Biochemist: The target is an MmcQ-like protein from Acetobacterium: MKPCQKWDQLIEQTALELPGATRDYQPEWDAVRYFVGGLMFAMRGENKTGDSLLTLKLPIGDGEMLRSRYPDIIPGYYMNKQHWNSILLAGYVPEAVLIDCIQLAYQTVFIKLTKKKQREIAEIQL

The starting design is this antibody Fv: VH: QVQLVQSGAEVKKPGSSVKVSCKASGGSFLYVIDHWVRQAPGQGLEWIGRINPLIGIPNYNQKFKGRATITADKSTSTAYMELSSLRSEDTAVYYCAREDYFFSFIINYWGQGTLVTVSS VL: QIQLTQSPSSLSASVGDRVTITCSASSSVRLMYWYQQKPGKAPKAWIYYTDGLASGVPSRFSGSGSGTDYTLTISSLQPEDFATYYCQQGYSIPYTFGGGTKVEIK

Here is the predicted structure of the unmutated complex.
């Protein structure tokens, strides 16, 4: 996977500082995936032409609004296009948008976890 | 309408700390980014940092690294900014401010400001 | 961090004048934000997303620009427009403000 020198460190730091967040590498897709409670909330990968992407699960309304405002945010390339959104990392999406998208994606998945899992994750100190 | 009410003015000695509070009412406290901005007398605006109150993770201007601490208390809808190791050049009006709505990035709602005076 | 240079730092103008304020960024930003501040008051959001007017902002105000160069224009200055105007970028953390442009009565 082609590194994105501009954003890769920020993406990983922002994702992994979230309570209970973990990562893995999927060799078949050449992608780094980010999970909370066993559910994926973000994936760092590439499209078919080798463009660097950050793909995130967002509420449908937020995803639609972001895509209308930022041309570098598109429907998810490999996932359900209603919930998943891809950010073209070579574009001009602001740093705060990346951070907020990662945090909102985490929240979107976290609230779907069982209350038991939510409590277990909250017991993981930051 | 969102209203932001800040704690009162403070006079501090060099080397001490100050903690300014910002209570939000109206609108949603969740998913609304809280910003802190200061303005020294006769000077321009300087961004200190921000926090997502739901996650509780702040982002800081590196200039204030190690001195500024931004927190949020969801139960009281109150954000806090603490500045330590105060110096005379920290004399300023400190504003809390909030974005219009999530992902707007429009810093539209401002508290009344809190004057912090640092003098020996 | 991205530095914003406003020009001029102050100006004197008469009611009815066309006023242009510039904001130059040290590296490319996508969008520019503008604030109006009167003495003793908190700043007010004035222009967002480069060219969008905040609620209640008169149509004599406009914003434009791209990349590193942005402008705020007042087509016909009014008495209530005498204030200090700040540009702000949110592309990169830390957010930064320009030094301000004080618009005064001539």
């Amino acid at each position: 996977m082609k590194p994105c020198q501009k954003w890769d460190q920020l993406i990983e730091q922002t994702a992994l500082e979230l309570p209970g967040a973990t990562r893995d590498y999927q060799p078949e897709w050449d992608a780094v995936r980010y999970f909370v409670g066993g559910l994926m909330f973000a994936m760092r990968g590439e499209n078919k032409t080798g463009d660097s992407l950050l793909t995130l699960k967002l509420p449908i309304g937020d995803g639609e609004m972001l895509r209308s405002r930022y041309p570098d945010i598109i429907p998810g390339y490999y996932m359900n296009k209603q919930h998943w959104n891809s950010i073209l990392l070579a574009g001009y999406v602001p740093e705060a948008v990346l951070i907020d998208c990662i945090q909102l994606a985490y929240q979107t998945v976290f609230i779907k976890l069982t209350k038991k899992k939510q409590r277990e994750i909250a017991e993981i100190q930051l | 309408q969102v209203q932001l009410v800040q704690s009162g003015a403070e006079v501090k000695k060099p080397g001490s700390s100050v903690k300014v509070s910002c209570k939000a009412s109206g609108g949603s406290f969740l998913y609304v980014i809280d910003h802190w901005v200061r303005q020294a007398p006769g000077q321009g605006l300087e961004w200190i940092g921000r926090i997502n109150p739901l996650i509780g993770i702040p982002n800081y201007n590196q200039k204030f690294k190690g001195r500024a601490t931004i927190t949020a208390d969801k139960s009281t809808s109150t954000a806090y900014m603490e500045l330590s190791s105060l110096r005379s050049e920290d004399t300023a009006v400190y504003y809390c401010a909030r974005e219009d709505y999530f992902f707007s990035f429009i810093i539209n709602y401002w508290g009344q400001g809190t004057l912090v005076t640092v003098s020996s | 961090q991205i530095q914003l240079t406003q020009s001029p730092s102050s100006l004197s103008a008469s009611v009815g004048d066309r006023v242009t304020i510039t904001c130059s960024a040290s590296s490319s930003v996508r969008l520019m934000y503008w604030y109006q501040q009167k003495p003793g008051k908190a700043p007010k959001a004035w222009i967002y997303y480069t060219d969008g007017l905040a609620s209640g902002v008169p149509s004599r105000f406009s914003g434009s620009g791209s990349g590193t160069d942005y402008t705020l224009t007042i087509s016909s200055l009014q008495p209530e427009d005498f204030a200090t105007y700040y540009c702000q970028q949110g592309y990169s953390i830390p957010y930064t403000f320009g030094g301000g442009t004080k618009v005064e009565i001539k």

Structural biologist: All the structures and binding effects here are predicted by computation, not measured.

Biochemist: Numbering each chain sequentially, the first mutant combines heavy-chain I33N and R50N. I33 grazes target D100, and R50 forms a salt bridge with it. What happens?

Structural biologist: It is predicted to bind much more weakly, with no reliable placement on the target. Losing the charge pair is a plausible cause, though the two mutations are not separated here.

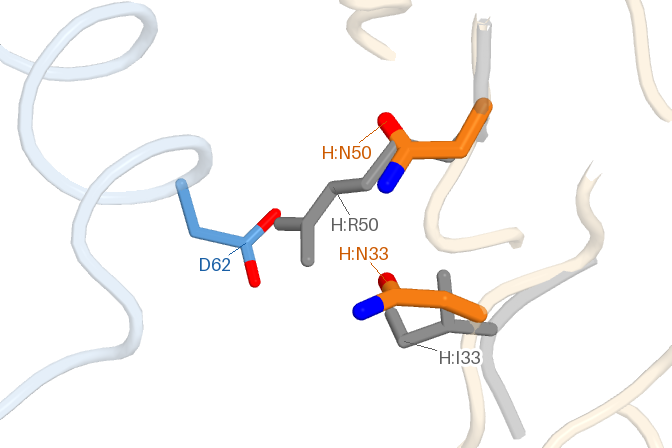
Heavy-chain R50N and I33N with target D62, the old binder laid onto the new pose, showing old side chains in gray, new ones in orange and target residues in blue. Only one of the repeated predictions is pictured each time, with dashes for its possible hydrogen bonds; the text counts only contacts that most of the models share.

Biochemist: What about heavy-chain F102P? That CDR-H3 phenylalanine rests against target L104.

Structural biologist: The modelled interaction gets weaker. Proline only brushes target M65 and R69. It probably cannot cover the leucine as a broad hydrophobic ring does, and it may also constrain the loop.

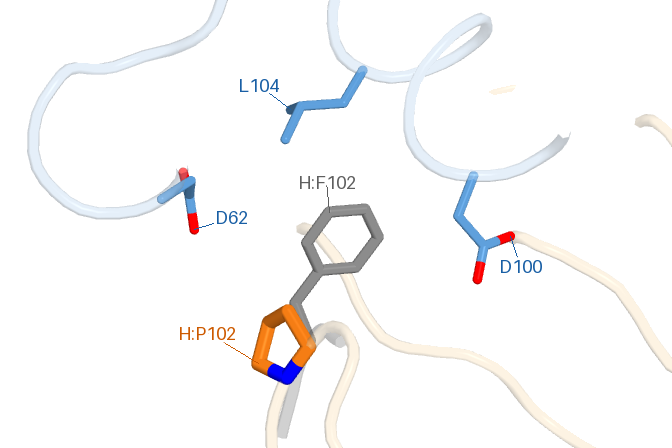
Heavy-chain F102P with target D62, D100 and L104.

Biochemist: In CDR-H2, heavy-chain L54 lies against target Q107. How does L54H fare?

Structural biologist: That mutation is predicted to be severely damaging. No dependable bound arrangement emerges, so I can only suggest that a flat, polar ring fits along the glutamine less well than leucine does.

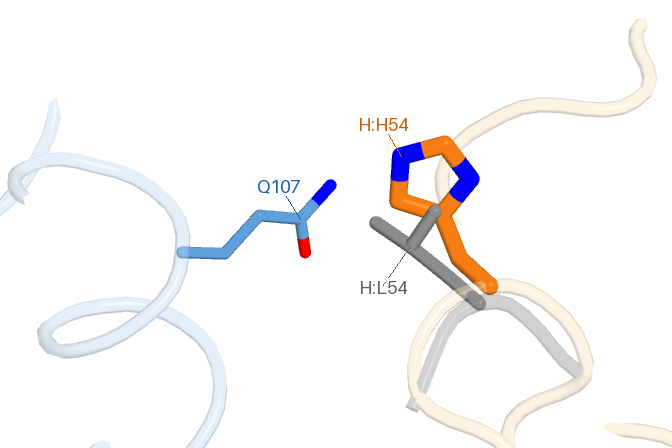
Heavy-chain L54H with target Q107.

Biochemist: And heavy-chain R50M alone, replacing the arginine that pairs with target D100?

Structural biologist: Predicted binding is far weaker, and the antibody's position is uncertain. Methionine is long and flexible but uncharged. Both replacements at this position remove the positive charge, which suggests that the salt bridge matters.

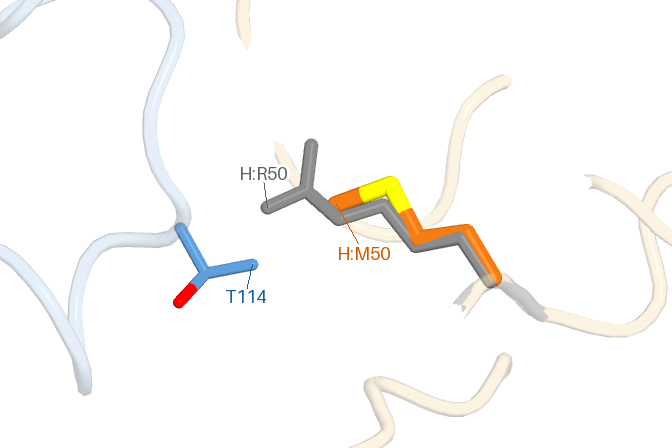
Heavy-chain R50M with target T114, the old binder laid onto the new pose.

Biochemist: Heavy-chain Y31, in CDR-H1, contacts target L104. What does Y31F do?

Structural biologist: It greatly weakens the modelled interaction, leaving no trustworthy pose. Only the hydroxyl is removed, and the contact with target L104 does not explain so large an effect.

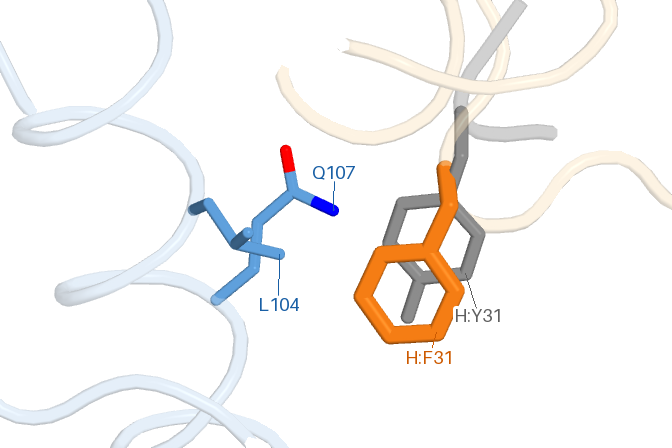
Heavy-chain Y31F with target L104 and Q107.

Biochemist: Light-chain I93, in CDR-L3, sits against target E95 and hydrogen-bonds to it through the backbone. What about I93K?

Structural biologist: This mutant is predicted to bind far more weakly, and its contacts cannot be assigned with confidence. A nearby glutamate does not guarantee lysine a useful salt bridge. The position may instead need a branched hydrophobic side chain against the glutamate's carbon atoms.

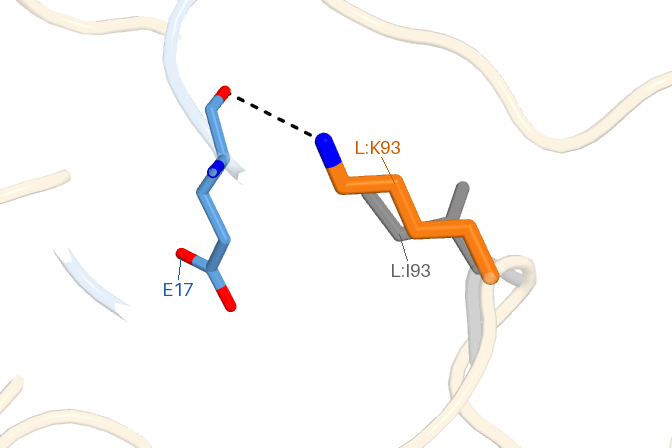
Light-chain I93K with target E17, the old binder laid onto the new pose.

Biochemist: Next come heavy-chain F102H and light-chain S92T together. The phenylalanine touches target L104, and the serine hydrogen-bonds to target E95.

Structural biologist: The pair is predicted to be very damaging. Histidine only skims target D62, D100 and L104, and threonine loses the bond to target E95. Heavy-chain Y101 and F103 also lose their hydrogen bonds to target R69, and F103 loses contact with target D62. CDR-H3 seems to be unseated, but neither mutation can be blamed alone.

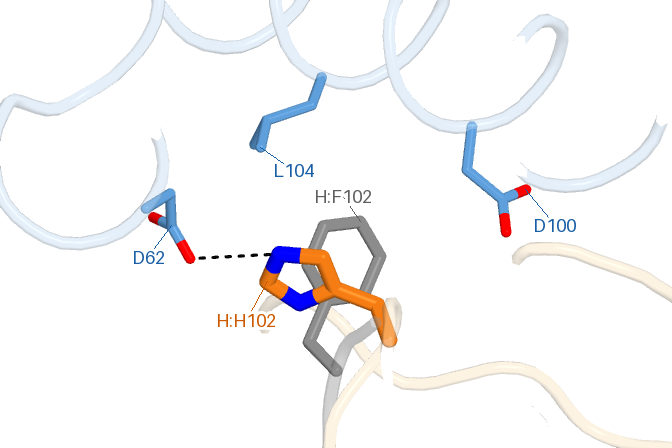
Heavy-chain F102H with target D62, D100 and L104.

Biochemist: What about heavy-chain I33Y with light-chain Y91I? I33 has that marginal contact with target D100. Y91 hydrogen-bonds to target K6, lies against target Y92 and P94, and shares a backbone hydrogen bond with target E95.

Structural biologist: The modelled interaction gets much weaker, with no convincing complex. Isoleucine lacks the ring and hydroxyl that suit the light-chain site, while tyrosine could crowd the heavy-chain site. Either or both may be responsible.

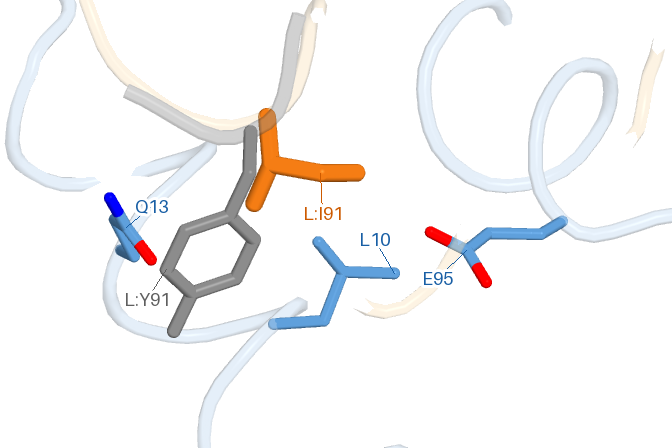
Light-chain Y91I with target L10, Q13 and E95, the old binder laid onto the new pose.

Biochemist: Heavy-chain I57, in CDR-H2, meets target E17 and L18. How does I57F compare?

Structural biologist: It is predicted to bind much more weakly, and the binding geometry is unresolved. My inference is that the rigid ring is too bulky for the space isoleucine occupies.

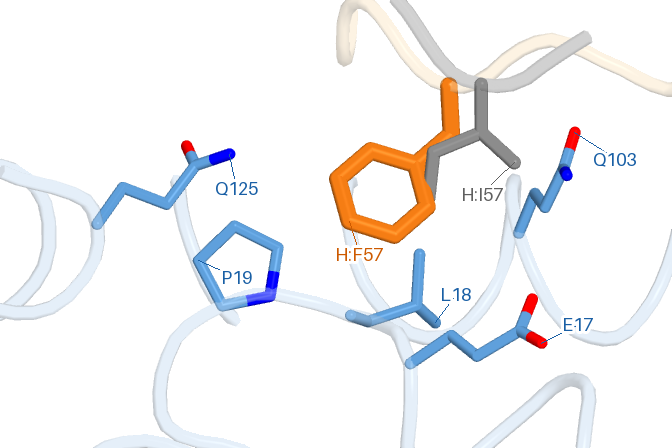
Heavy-chain I57F with target E17, L18, P19, Q103 and Q125.

Biochemist: Suppose that same isoleucine changes through heavy-chain I57L, alongside heavy-chain F103M. F103 nestles among target D62, M65, L66, D100, C101 and L104, and its backbone hydrogen-bonds to target R69.

Structural biologist: That combination is predicted to be highly damaging, again without a reliable pose. Methionine may fill this helical pocket less well than an aromatic ring, but leucine's different branching could also contribute.

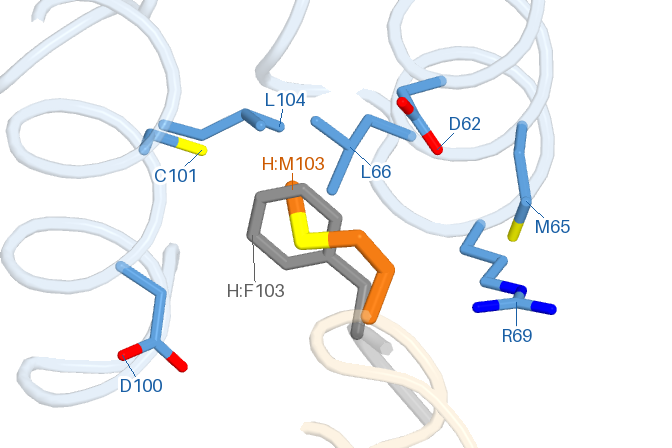
Heavy-chain F103M with target D62, M65, L66, R69, D100, C101 and L104.

Biochemist: Another mutant pairs heavy-chain F103K, at that pocket, with light-chain R30Y, where the CDR-L1 arginine leans on target Y70. What is the result?

Structural biologist: Computed binding is far weaker. Lysine keeps the backbone bond to target R69 but loses the ring's packing, and the new tyrosine meets target Y92. Heavy-chain Y101 loses its bond to target R69, and heavy-chain F105 leaves target A96. A charged side chain probably suits the pocket's hydrophobic lining poorly, although its effect is not isolated.

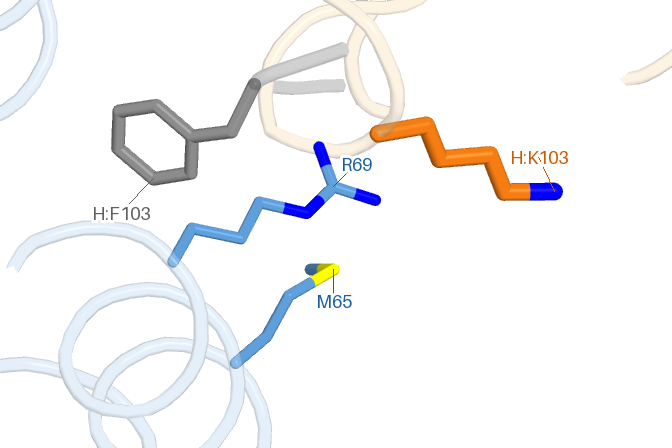
Heavy-chain F103K with target M65 and R69, the old binder laid onto the new pose.

Biochemist: The template is still the starting design, then. What about light-chain R30L and I93L, where the old residues touch target Y70 and E95, respectively?

Structural biologist: This mutant is predicted to bind more tightly and becomes the template. Light-chain L30 settles against target Y92 and P94, while light-chain L93 keeps both the packing and the backbone bond with target E95. Leucine may suit the tyrosine and proline surface better than arginine does, but the gain belongs to the pair.

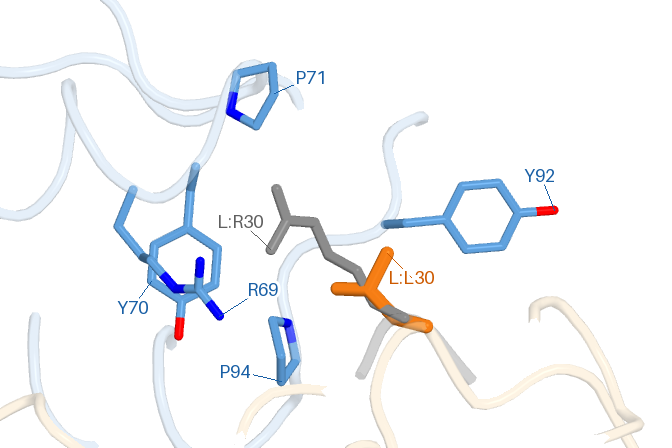
Light-chain R30L with target R69, Y70, P71, Y92 and P94.

Biochemist: On that template, what do heavy-chain N59F and light-chain L31T do? N59 only just reaches target I99, and L31 has no consistent target contact.

Structural biologist: The modelled interaction gets much weaker. Phenylalanine now rests on target I99, threonine still has no steady partner, and heavy-chain F103 loses contact with target D62. These changes hardly explain the size of the loss, though either mutation might disturb the neighbouring loops.

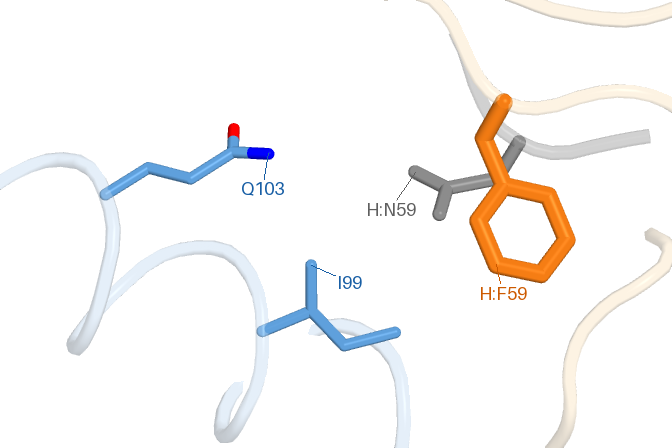
Heavy-chain N59F with target I99 and Q103.

Biochemist: In the template, heavy-chain I55 of CDR-H2 contacts target Q103 and Q107. How does I55V fare?

Structural biologist: It is predicted to be advantageous, and joins the two light-chain leucines in the template. Valine keeps target Q103 and trades target Q107 for L18. Being one carbon smaller may let it sit more comfortably beside that hydrophobic residue.

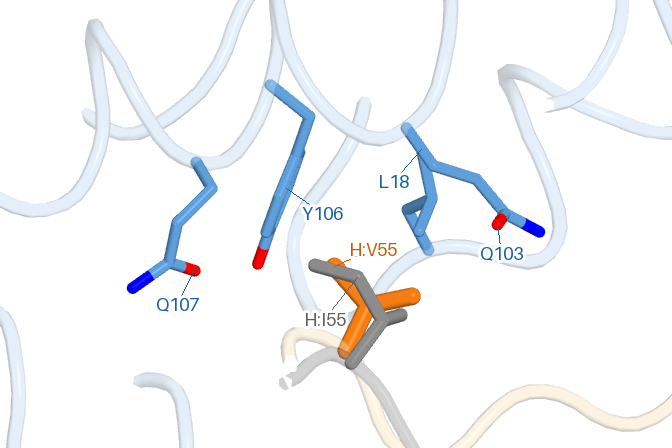
Heavy-chain I55V with target L18, Q103, Y106 and Q107.

Biochemist: Heavy-chain Y101, in CDR-H3, hydrogen-bonds to target R69. What happens with Y101F?

Structural biologist: The mutant is predicted to bind far more weakly, so the tyrosine stays. Phenylalanine makes no lasting target contact. Heavy-chain Y31 gains contact with target L104, and heavy-chain F103 gains a backbone bond to target Y70 while losing target D62. The hydroxyl's bond to arginine probably helps hold the loop in place.

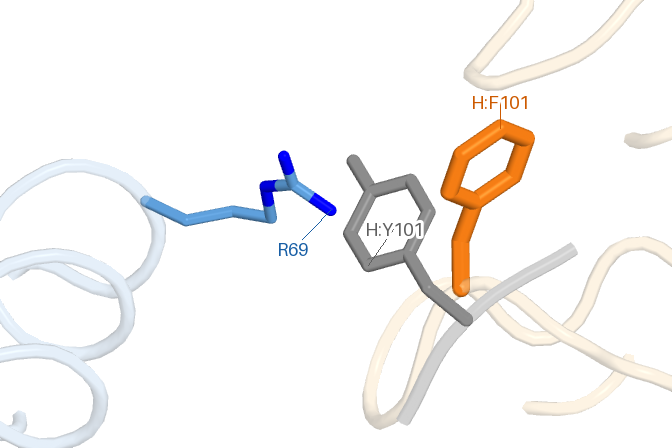
Heavy-chain Y101F with target R69.

Biochemist: Which design is best overall?

Structural biologist: The one carrying light-chain R30L and I93L with heavy-chain I55V. It is predicted to bind much more tightly than the starting design, with a confidently modelled interface. Its sequence is: VH: QVQLVQSGAEVKKPGSSVKVSCKASGGSFLYVIDHWVRQAPGQGLEWIGRINPLVGIPNYNQKFKGRATITADKSTSTAYMELSSLRSEDTAVYYCAREDYFFSFIINYWGQGTLVTVSS VL: QIQLTQSPSSLSASVGDRVTITCSASSSVLLMYWYQQKPGKAPKAWIYYTDGLASGVPSRFSGSGSGTDYTLTISSLQPEDFATYYCQQGYSLPYTFGGGTKVEIK

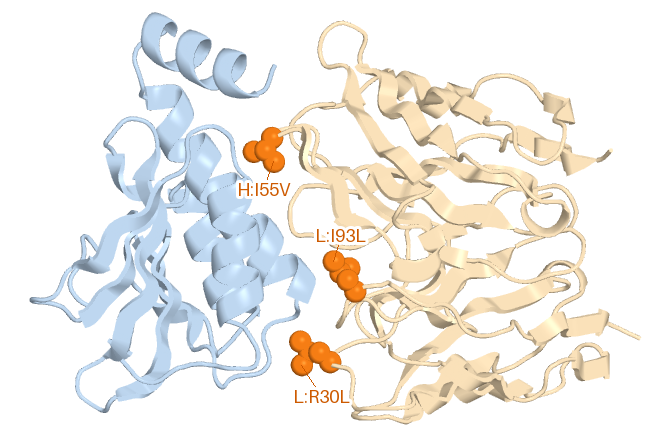
The whole final complex, with the target pale blue, the binder pale orange and the side chains that differ from the start as orange spheres.

Biochemist: So what does this target want from a binder?

Structural biologist: The predictions favor an aromatic CDR-H3 against the target's helices. Heavy-chain F103 fills the pocket around target M65, L66, C101 and L104, heavy-chain F102 covers target D100 and L104, and heavy-chain F105 lies over target A96, V97 and D100.

Around that core, they favor specific polar partners: a positive charge at heavy-chain R50 for target D100, and tyrosines at heavy-chain Y101 and light-chain Y49 for target R69. Heavy-chain N52 bonds to target Q103, and light-chain S92 to target E95. Of these, only R50 and Y101 have support from single mutations.

At the edges, modest aliphatic side chains are preferred. Heavy-chain L54, V55 and I57 cover target Q107, Q103, L18 and E17. Light-chain L30 meets target Y70 and P94 in the final model, and light-chain L93 meets target E95, while the ring of light-chain Y91 rests on target Y92 and P94.

The predictions argue against removing the charge at heavy-chain 50, the hydroxyls at heavy-chain 31 and 101, or the CDR-H3 phenyl rings, though the evidence at heavy-chain 103 comes from paired mutations. They also disfavor histidine at heavy-chain 54, phenylalanine at heavy-chain 57 and lysine at light-chain 93.